# Reviewing an antibody Fv against a split barrel domain protein

The target is the General stress protein FMN-binding split barrel domain-containing protein, or possibly one domain of it. The binder is an antibody Fv, a heavy and a light variable domain. Both the structures and the verdicts on binding here are computed; none comes from an experiment.

Target sequence: MNQKESYNKLFELIEKNDIAMMTTIQDSKLVSRPMSYQDVDTSGDIWFMSTRTEKTEEIEKDNRVNLSFANKGYVSISGNAFIVNDNDKIKEYWSKGIEAFLKTNPEDPNVVLIKVVPESAEYWATDESVKTVVEGIKSLFSKEKGNREDSSLNESLNLK

Starting design: VH: EVQLQQSGAELVRPGALVKLSCKASGFSLILFRIHWVKQRPEQGLEWIGWIDLIEEKTIYDPRFRGKASITADTSSNTAYLQLSSLTSEDAAVYYCATTRRKRPLPLSYWGQGTTLTVSA VL: DIQMTQSPSSLFASLGGKVTITCKASQDIDDYLAWFQHKPGKGPRLLIHYSYLLLPGIPSRFSGSGSGRDYSFSISNLEPEDIATYYCLQNYNGYTFGGGTKLEIK

The predicted pose of the binder on its target:
Amino acid sequence: MNQKESYNKLFELIEKNDIAMMTTIQDSKLVSRPMSYQDVDTSGDIWFMSTRTEKTEEIEKDNRVNLSFANKGYVSISGNAFIVNDNDKIKEYWSKGIEAFLKTNPEDPNVVLIKVVPESAEYWATDESVKTVVEGIKSLFSKEKGNREDSSLNESLNLK
Amino acid sequence: EVQLQQSGAELVRPGALVKLSCKASGFSLILFRIHWVKQRPEQGLEWIGWIDLIEEKTIYDPRFRGKASITADTSSNTAYLQLSSLTSEDAAVYYCATTRRKRPLPLSYWGQGTTLTVSA
Amino acid sequence: DIQMTQSPSSLFASLGGKVTITCKASQDIDDYLAWFQHKPGKGPRLLIHYSYLLLPGIPSRFSGSGSGRDYSFSISNLEPEDIATYYCLQNYNGYTFGGGTKLEIK
Repeated sequence: MNQKESYNKLFELIEKNDIAMMTTIQDSKLVSRPMSYQDVDTSGDIWFMSTRTEKTEEIEKDNRVNLSFANKGYVSISGNAFIVNDNDKIKEYWSKGIEAFLKTNPEDPNVVLIKVVPESAEYWATDESVKTVVEGIKSLFSKEKGNREDSSLNESLNLK
Repeated sequence: EVQLQQSGAELVRPGALVKLSCKASGFSLILFRIHWVKQRPEQGLEWIGWIDLIEEKTIYDPRFRGKASITADTSSNTAYLQLSSLTSEDAAVYYCATTRRKRPLPLSYWGQGTTLTVSA
Repeated sequence: DIQMTQSPSSLFASLGGKVTITCKASQDIDDYLAWFQHKPGKGPRLLIHYSYLLLPGIPSRFSGSGSGRDYSFSISNLEPEDIATYYCLQNYNGYTFGGGTKLEIK
């Protein structure tokens, strides 16, 4: 499987999910909670909408995160999170579902975005027991043209 | 950013078949639904349908069933609109446009349009 | 199938003035209504989604409102570049454009 095919499969698995488990660092411990997945943008960044809470404070202290998706396949993404207070993008992503869930409006100053910049990912497709590792995710969005041939970093792992 | 480049103008005969293309750059088609829209001068905009490559699903407005066929090729990052049994009513400008798969903005990016002329 | 009735089909206005365009849906569409600007030779441009939310880069002199079946779109402080045809679109169930409104400025 070439890098483009692995990348497409990774995002196909992500898109089959509405919820990710986001793991953050809190006082030297790993803490996880469900987060409503909003979008993977054209730069490969993964977006969530939230209100300011303890988890946003944790991210501001140490922005290393993991995202896991577990519907119709399994995905683990390592990366860095950023709190984004961008009113235009909040309005762009706003929906009736988000309005009902947050019980507020897009102009509420407590509403923020969380952008996860992926560094690496691993996935297991539902019809396979083989793990695939995707590295250099951001280089696949490069404007420098063409697919990269810099590595075949796939590895095999049986899921049991 | 996201760009949609459509194929050039077509001149075809009644009863023929034509295939229009819409090549995406700056993003993978798998992240979006690709729509087609018809525009005749005095008729305004008419939605034809969309394709979703992850769900492997194509949806059409009932008025275009049997007339239009929407396909895509992920390897070339290109979507297609095929129109069959052409008549003068099919002469129009055809646009491709995108919607995000999750919580989509309706038709946020558009191609430049392809003019289809049908003449004997 | 959801029908969209857009009014008026055309209108004339003065520079610096204000215009209002309406769309009525055949059923409740839960604020899933968008507004587009269309100029000859270009693809349509999305201005507003979710009834009232402006897209990035759209001037605040454009506005949208409404709920249920009844929606309105307004342009204040009209400028020459606002000469265009405007369309509403429902995206609650399927996709249906309104008939369009041709705006001319004198």

Binder residues carry the prefix H: or L: and are numbered sequentially along each chain; residues without a prefix belong to the target.

The starting design sits on a site rich in acidic residues. In CDR-H3, H:Arg100 pairs with Asp39 and Glu92, H:Arg101 with Glu15, and H:Lys102 with Asp18, while H:Leu105 rests against Glu92. H:Ile54 in CDR-H2 covers Glu12, Glu15 and Lys16, and CDR-H1 lies near Asn8, Phe11 and Thr42. The light chain holds the other side: L:Tyr50 touches Trp94 and Lys96 and hydrogen-bonds to Glu99, L:Leu53 meets Lys91 and Trp94, and L:Pro56 meets Asp88.

## H:F27Y

H:Phe27, in CDR-H1, rests against the target's Thr42. The replacement keeps the aromatic ring and adds a hydroxyl.

Predicted annotation for the binder: H:F27Y makes it bind the target no differently. The parent sequence stays. H:Tyr27 reaches Asp41 as well as Thr42 and hydrogen-bonds to Thr42's backbone, but H:Val2 and H:Phe32 let go of Thr42. These losses may offset the gain.

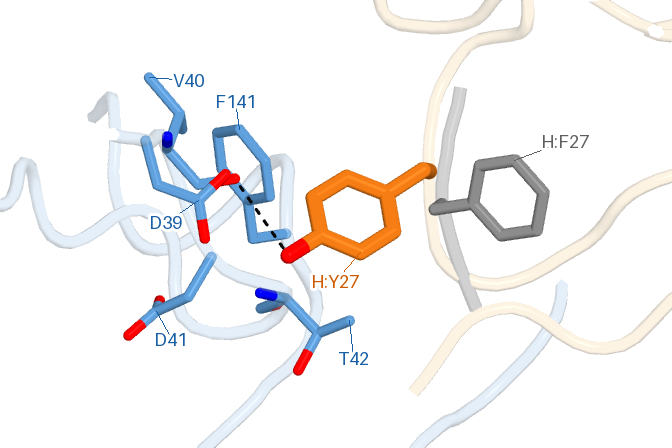
Close-up of H:F27Y, old side chain gray and new one orange, with target residues including Asp41 and Thr42 in blue. In every panel, a dashed line is a polar contact in that particular model; a bond that most other predictions lack is treated as absent in the text.

## H:L31E, L:Y32L and L:P56H

Three replacements arrive together. H:Leu31 (CDR-H1) sits against Phe11, L:Tyr32 (CDR-L1) against Lys96, and L:Pro56 (CDR-L2) against Asp88.

In terms of binding the target, the trio presumably makes the mutant on par with the parent sequence, which is kept. H:Glu31 still touches Phe11 and hydrogen-bonds to Tyr7, and L:His56 hydrogen-bonds to Asp88, but L:Leu32 has no lasting contact. The new polar contacts may balance what is lost, though the trio cannot be split into separate effects.

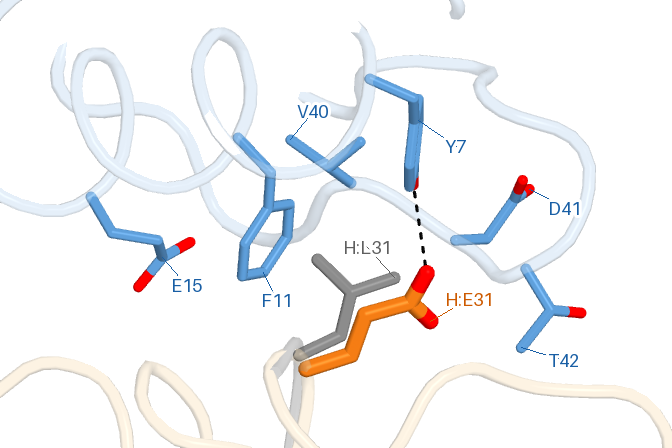
Close-up of H:L31E near the target's Tyr7, Phe11 and Glu15.

## H:R103G

H:Arg103, in CDR-H3, only grazes Gln38, Ser95 and Ile98. Glycine removes its whole side chain.

Basically, H:R103G pushes predicted binding upward, and the mutant becomes the parent sequence. H:Gly103 still brushes Gln38. Nearby, H:Pro104 now meets Tyr93 and H:Leu31 meets Glu15, while H:Arg100 no longer rests against Asp39. A likely reason is that a large charged side chain without a firm partner costs little to remove, and its absence leaves room for its neighbors.

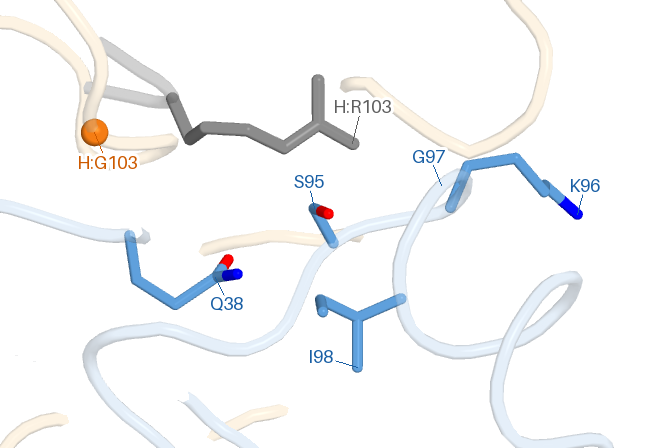
Close-up of H:R103G beside the target's Gln38, Ser95 and Ile98.

## H:P106Q

H:Pro106 lies late in CDR-H3 and has no lasting contact with the target. Glutamine is longer and polar.

The computed annotation for the binder is that H:P106Q makes it bind the target no differently, so the parent sequence stands. H:Gln106 finds no target partner either. H:Arg101 gains contact with Glu15, and the backbones of H:Gly103 and Gln38 hydrogen-bond. The flat result probably reflects a side chain that is out of the target's reach both before and after.

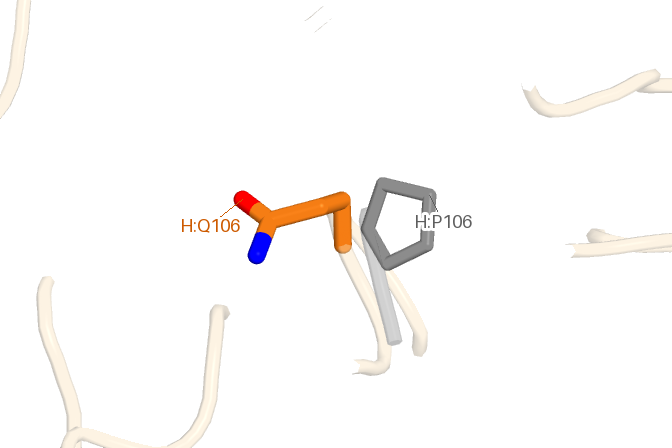
Close-up of H:P106Q, with no target residue close enough to be drawn.

## H:K102N

H:Lys102, in CDR-H3, forms a salt bridge with Asp18, hydrogen-bonds to the backbone of Asn17 and lies against Tyr37. Asparagine is shorter and uncharged.

In terms of binding the target, H:K102N presumably makes the mutant inferior to the parent sequence, which is retained. H:Asn102 keeps Tyr37 and hydrogen-bonds to Tyr37 and Glu15, but the salt bridge is gone. Losing a positive charge beside Asp18 is the probable cause.

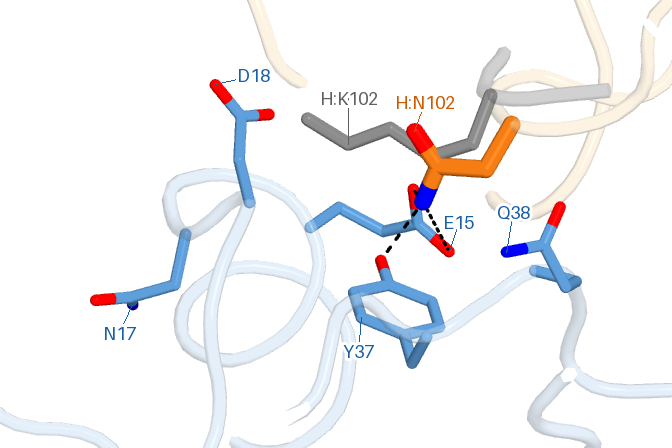
Close-up of H:K102N with the target's Glu15, Asn17, Asp18 and Tyr37.

## H:G26D

H:Gly26 opens CDR-H1 and comes only lightly near Thr42. Aspartate adds a negative charge there.

Basically, H:G26D pushes predicted binding nowhere, and the parent sequence is unchanged. H:Asp26 makes only a slight approach to Phe141. With so little contact in either version, the position seems too peripheral for the added charge to matter much.

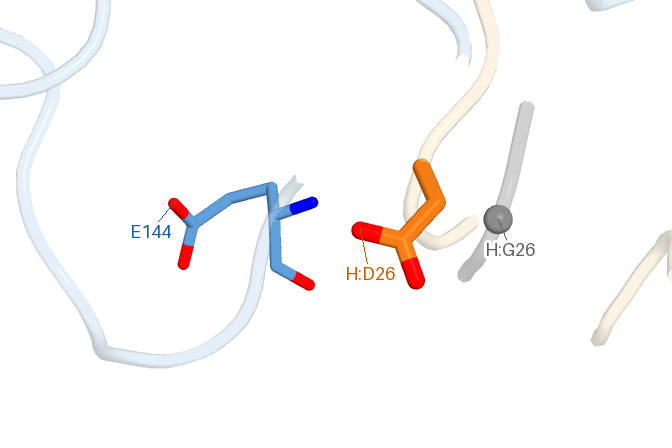
Close-up of H:G26D, with the target's Glu144 drawn.

## H:K102R

The same H:Lys102, with its Asp18 salt bridge, Asn17 backbone hydrogen bond and Tyr37 contact, now gives way to arginine, which keeps the positive charge.

Going by the model's annotation for the binder, H:K102R makes it bind the target no differently. The parent sequence keeps lysine. H:Arg102 retains all three partners, adds a salt bridge with Glu15 and hydrogen-bonds to Tyr37. Set beside the asparagine mutant, this suggests that the charge matters more here than which basic residue supplies it.

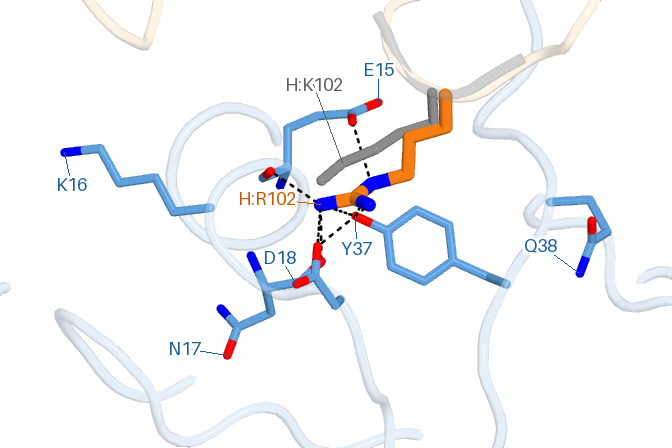
Close-up of H:K102R with the target's Glu15, Asn17, Asp18 and Tyr37.

## H:E55K and H:L105I

H:Glu55, in CDR-H2, has no lasting contact with the target, while H:Leu105, in CDR-H3, rests against Glu92. The pair reverses a charge at one position and changes the branching of an aliphatic side chain at the other.

In terms of binding the target, the pair presumably makes the mutant far inferior to the parent sequence, which stays. The model does not settle on a reliable placement for this mutant, so there are no new contacts to interpret. Nor can the drop be assigned to either replacement from this result.

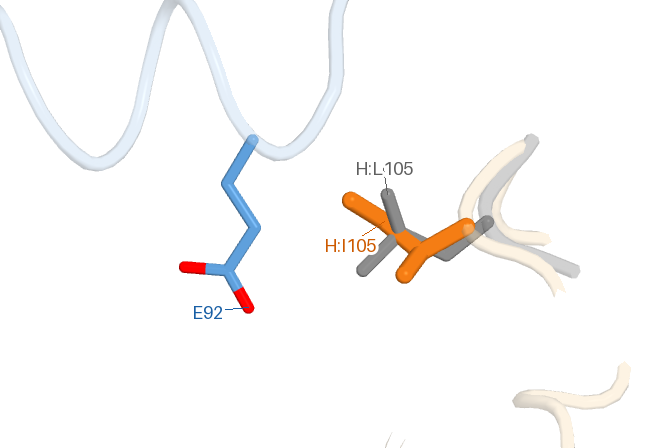
Close-up of H:L105I, one of the two replacements, beside the target's Glu92.

## H:L105I

Here the H:Leu105 replacement stands alone, with Glu92 again the residue it touches.

Basically, H:L105I pushes predicted binding downward, and leucine remains in the parent sequence. H:Ile105 still rests against Glu92, so the contacts do not explain the loss; the different branching may simply fit less well. The fall is smaller than for the pair, which casts suspicion on H:E55K without testing it alone.

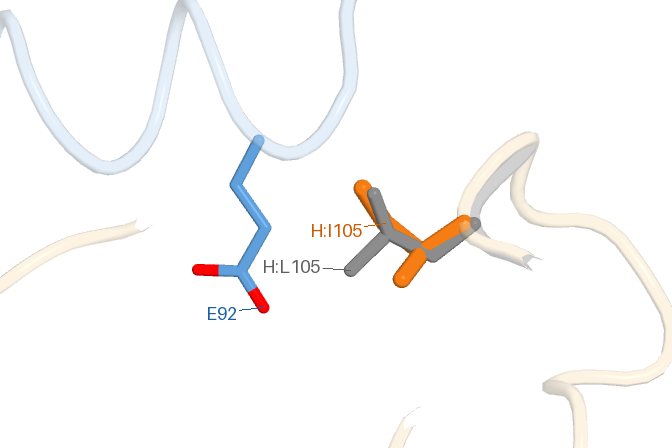
Close-up of H:L105I as a single replacement, beside the target's Glu92.

## H:R100I and L:Y50S

H:Arg100, in CDR-H3, forms a salt bridge with Asp39, hydrogen-bonds to Val40's backbone and touches Asp41. L:Tyr50, in CDR-L2, lies against Trp94, Ser95, Lys96 and Glu99, with a hydrogen bond to Glu99. Both are replaced by smaller, uncharged residues.

The predicted annotation for the binder is that this pair makes it bind the target much worse. The parent sequence holds. No trustworthy arrangement emerges for the mutant. Isoleucine cannot pair with Asp39, and serine offers far less surface than tyrosine; either could contribute, and the pair does not separate them.

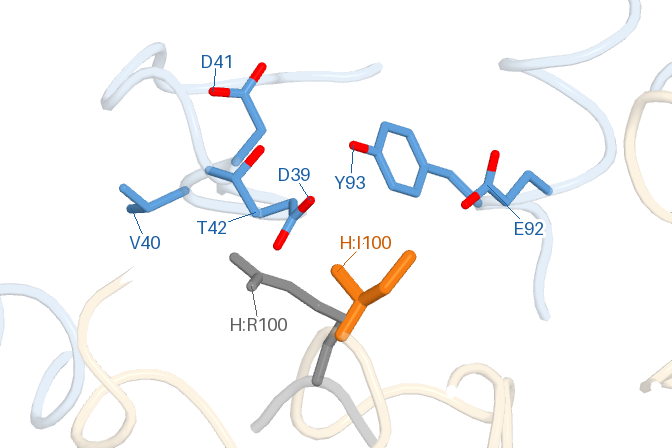
Close-up of H:R100I with the target's Asp39, Val40 and Asp41 among the residues drawn.

## L:D31G

L:Asp31, in CDR-L1, forms a salt bridge with Lys96. Glycine removes the charge and the side chain.

In terms of binding the target, L:D31G presumably makes the mutant on par with the parent sequence, which is kept. L:Gly31 has no lasting contact, but the neighboring L:Asp30 now rests against Lys96. That nearby acid may compensate for the lost one.

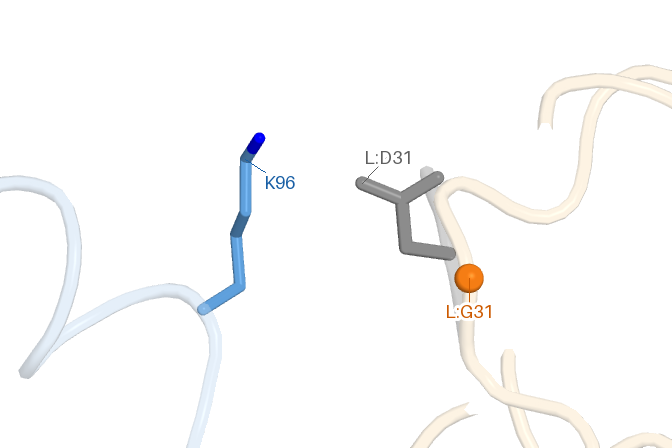
Close-up of L:D31G beside the target's Lys96.

## H:I54A

H:Ile54, in CDR-H2, lies across Glu12, Glu15 and Lys16. Alanine trims it to a single methyl group.

Basically, H:I54A pushes predicted binding downward, so isoleucine stays in the parent sequence. H:Ala54 only skims Glu12, although H:Arg101 gains contact with Glu15. The likely reason is lost bulk: alanine is too small to cover what isoleucine covered.

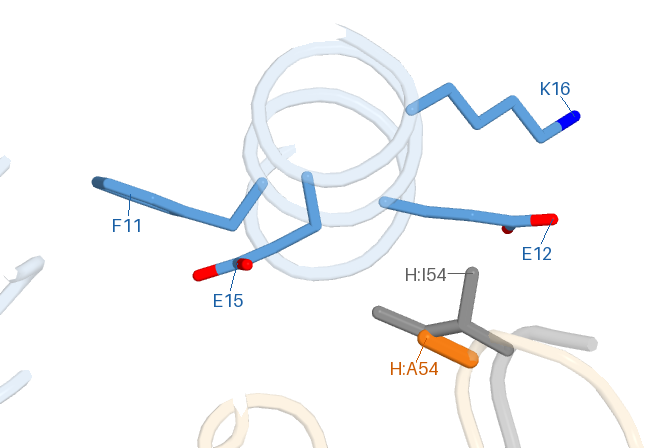
Close-up of H:I54A with the target's Phe11, Glu12, Glu15 and Lys16.

## H:R100Y and L:Y32F

H:Arg100 again starts with its Asp39 salt bridge, Val40 backbone hydrogen bond and Asp41 contact. L:Tyr32 lies against Lys96. Tyrosine replaces the first, and phenylalanine the second.

As modelled, the annotation for the binder is that the pair makes it bind the target much worse, and the parent sequence is retained. The mutant's pose is too uncertain to read contacts from. Tyrosine, like isoleucine earlier, lacks the positive charge to pair with Asp39, which may be the larger problem, but both tests of this position carry a second replacement.

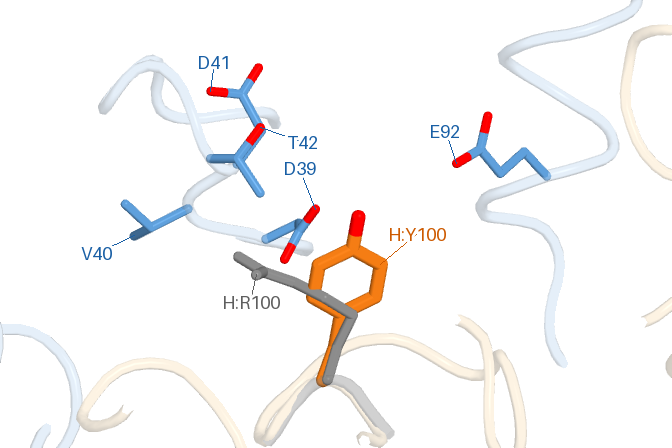
Close-up of H:R100Y with the target's Asp39, Val40, Asp41 and Glu92 among the residues drawn.

## H:S28T and H:I54V

H:Ser28, in CDR-H1, comes only lightly near Asn8, and H:Ile54 covers Glu12, Glu15 and Lys16. Threonine and valine are close relatives of the residues they replace.

In terms of binding the target, the pair presumably makes the mutant superior to the parent sequence, and it takes over that role. H:Thr28 hydrogen-bonds to Asn8, while H:Val54 keeps Glu15 and Lys16. Valine seems to retain enough bulk where alanine did not, but the gain belongs to the pair.

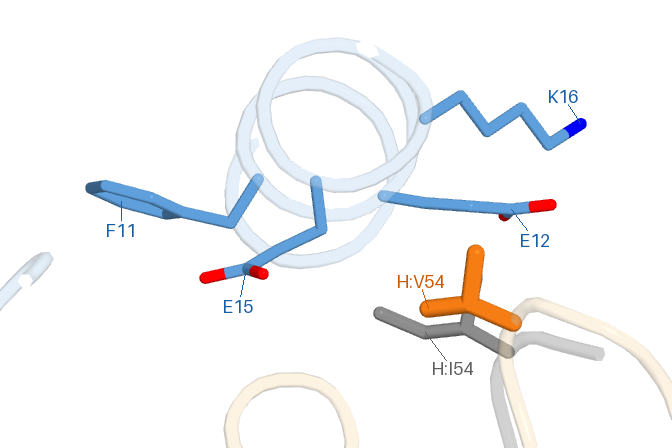
Close-up of H:I54V with the target's Phe11, Glu12, Glu15 and Lys16.

## H:G26A, H:K102R and L:Y32E

H:Gly26 barely approaches Thr42. H:Lys102 has its Asp18 salt bridge, its hydrogen bond to Asn17's backbone, and contacts with Glu15 and Tyr37. L:Tyr32 lies against Lys96.

Basically, the trio pushes predicted binding upward and becomes the parent sequence. H:Arg102 keeps Asp18 and Tyr37 and hydrogen-bonds to the backbones of both; H:Ala26 has no lasting contact, and L:Glu32 just grazes Lys96. Elsewhere, H:Asn77 hydrogen-bonds to Lys4, H:Arg100 touches Asp39, and L:Asp30 meets Lys96 as L:Asp31 loses its salt bridge. The contacts do not single out a cause. Arginine alone was neutral in an earlier parent sequence, so the gain may need its companions.

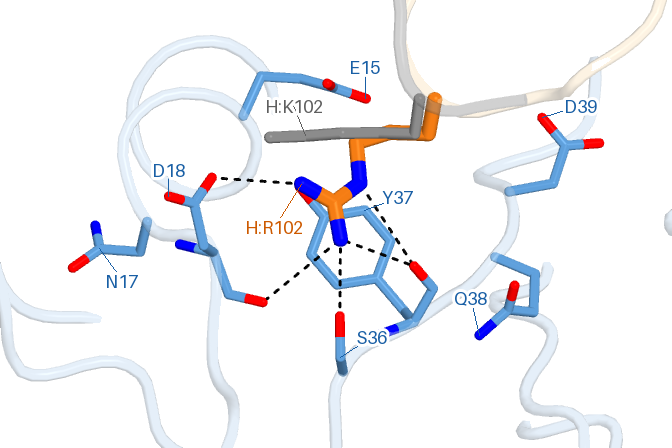
Close-up of H:K102R with the target's Asn17, Asp18, Tyr37 and Asp39 among the residues drawn.

## H:R102Y and H:P104Y

H:Arg102 holds Asp18 through a salt bridge and lies against Tyr37. H:Pro104 rests against Tyr93 and Trp94. Tyrosine replaces both.

The computed annotation for the binder is that this pair makes it bind the target much worse, and the parent sequence is kept. No dependable pose is available for the mutant. Loss of the positive charge near Asp18 is a plausible contributor, consistent with the asparagine result, but the share due to H:P104Y is unknown.

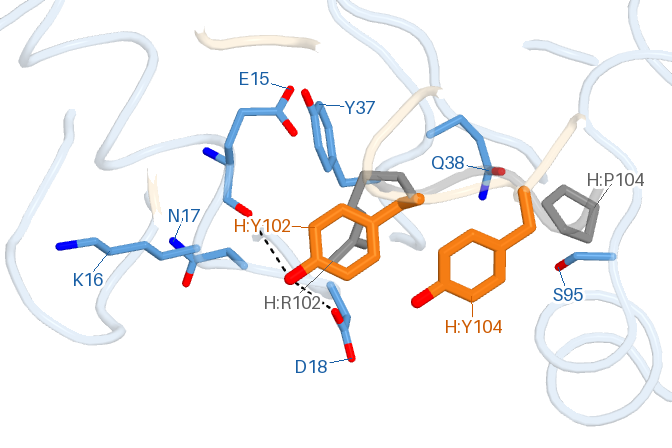
Close-up of H:R102Y and H:P104Y with the target's Asp18, Tyr37 and Ser95 among the residues drawn.

## The final design

The best design overall carries H:G26A, H:S28T, H:I54V, H:K102R, H:R103G and L:Y32E. It is predicted to bind far better than the starting design.

Final design: VH: EVQLQQSGAELVRPGALVKLSCKASAFTLILFRIHWVKQRPEQGLEWIGWIDLVEEKTIYDPRFRGKASITADTSSNTAYLQLSSLTSEDAAVYYCATTRRRGPLPLSYWGQGTTLTVSA VL: DIQMTQSPSSLFASLGGKVTITCKASQDIDDELAWFQHKPGKGPRLLIHYSYLLLPGIPSRFSGSGSGRDYSFSISNLEPEDIATYYCLQNYNGYTFGGGTKLEIK

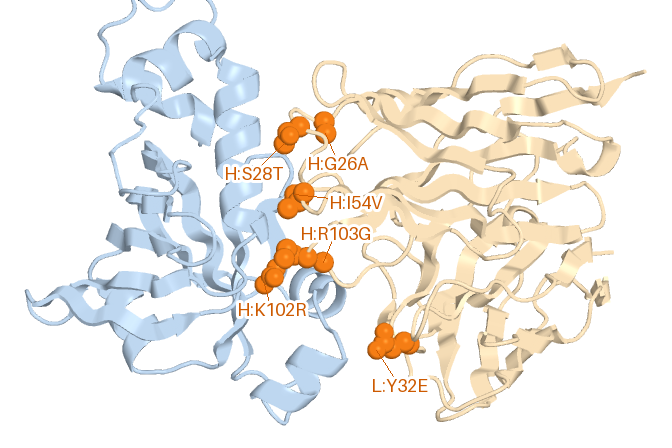
The whole final complex, target pale blue and binder pale orange, with the side chains that differ from the start as orange spheres.

## What this target wants from a binder

The predictions favor positive charge in CDR-H3 facing the target's acids. At H:102, lysine and arginine both serve beside Asp18, while asparagine is worse and tyrosine, tested with H:P104Y, much worse. At H:100, arginine pairs with Asp39; both uncharged replacements coincide with large losses, though each came with a light-chain change. Glycine is preferred to arginine at H:103, where the side chain had no firm partner.

CDR-H2 needs a compact, branched aliphatic residue at H:54, against Glu15 and Lys16. Isoleucine and valine fit; alanine is too small. Leucine is favored over isoleucine at H:105, and a lysine at H:55 is best treated with caution.

On the light chain, L:Tyr50 spans Trp94 to Glu99 and looks worth keeping, though its only test was shared with H:R100I. L:Leu53 and L:Pro56 also contribute contacts; L:Leu53 is untested, and histidine at L:56 appears only in a neutral trio. Acidic residues near Lys96 suit its charge, but no single one proves essential: L:Asp31 can go while L:Asp30 remains.

The edge of CDR-H1 is more forgiving. H:26 and H:27 tolerate the single changes tried, and threonine at H:28, near Asn8, belongs to a favorable pair. What the predictions most clearly advise against is removing the charge at H:102 or the bulk at H:54.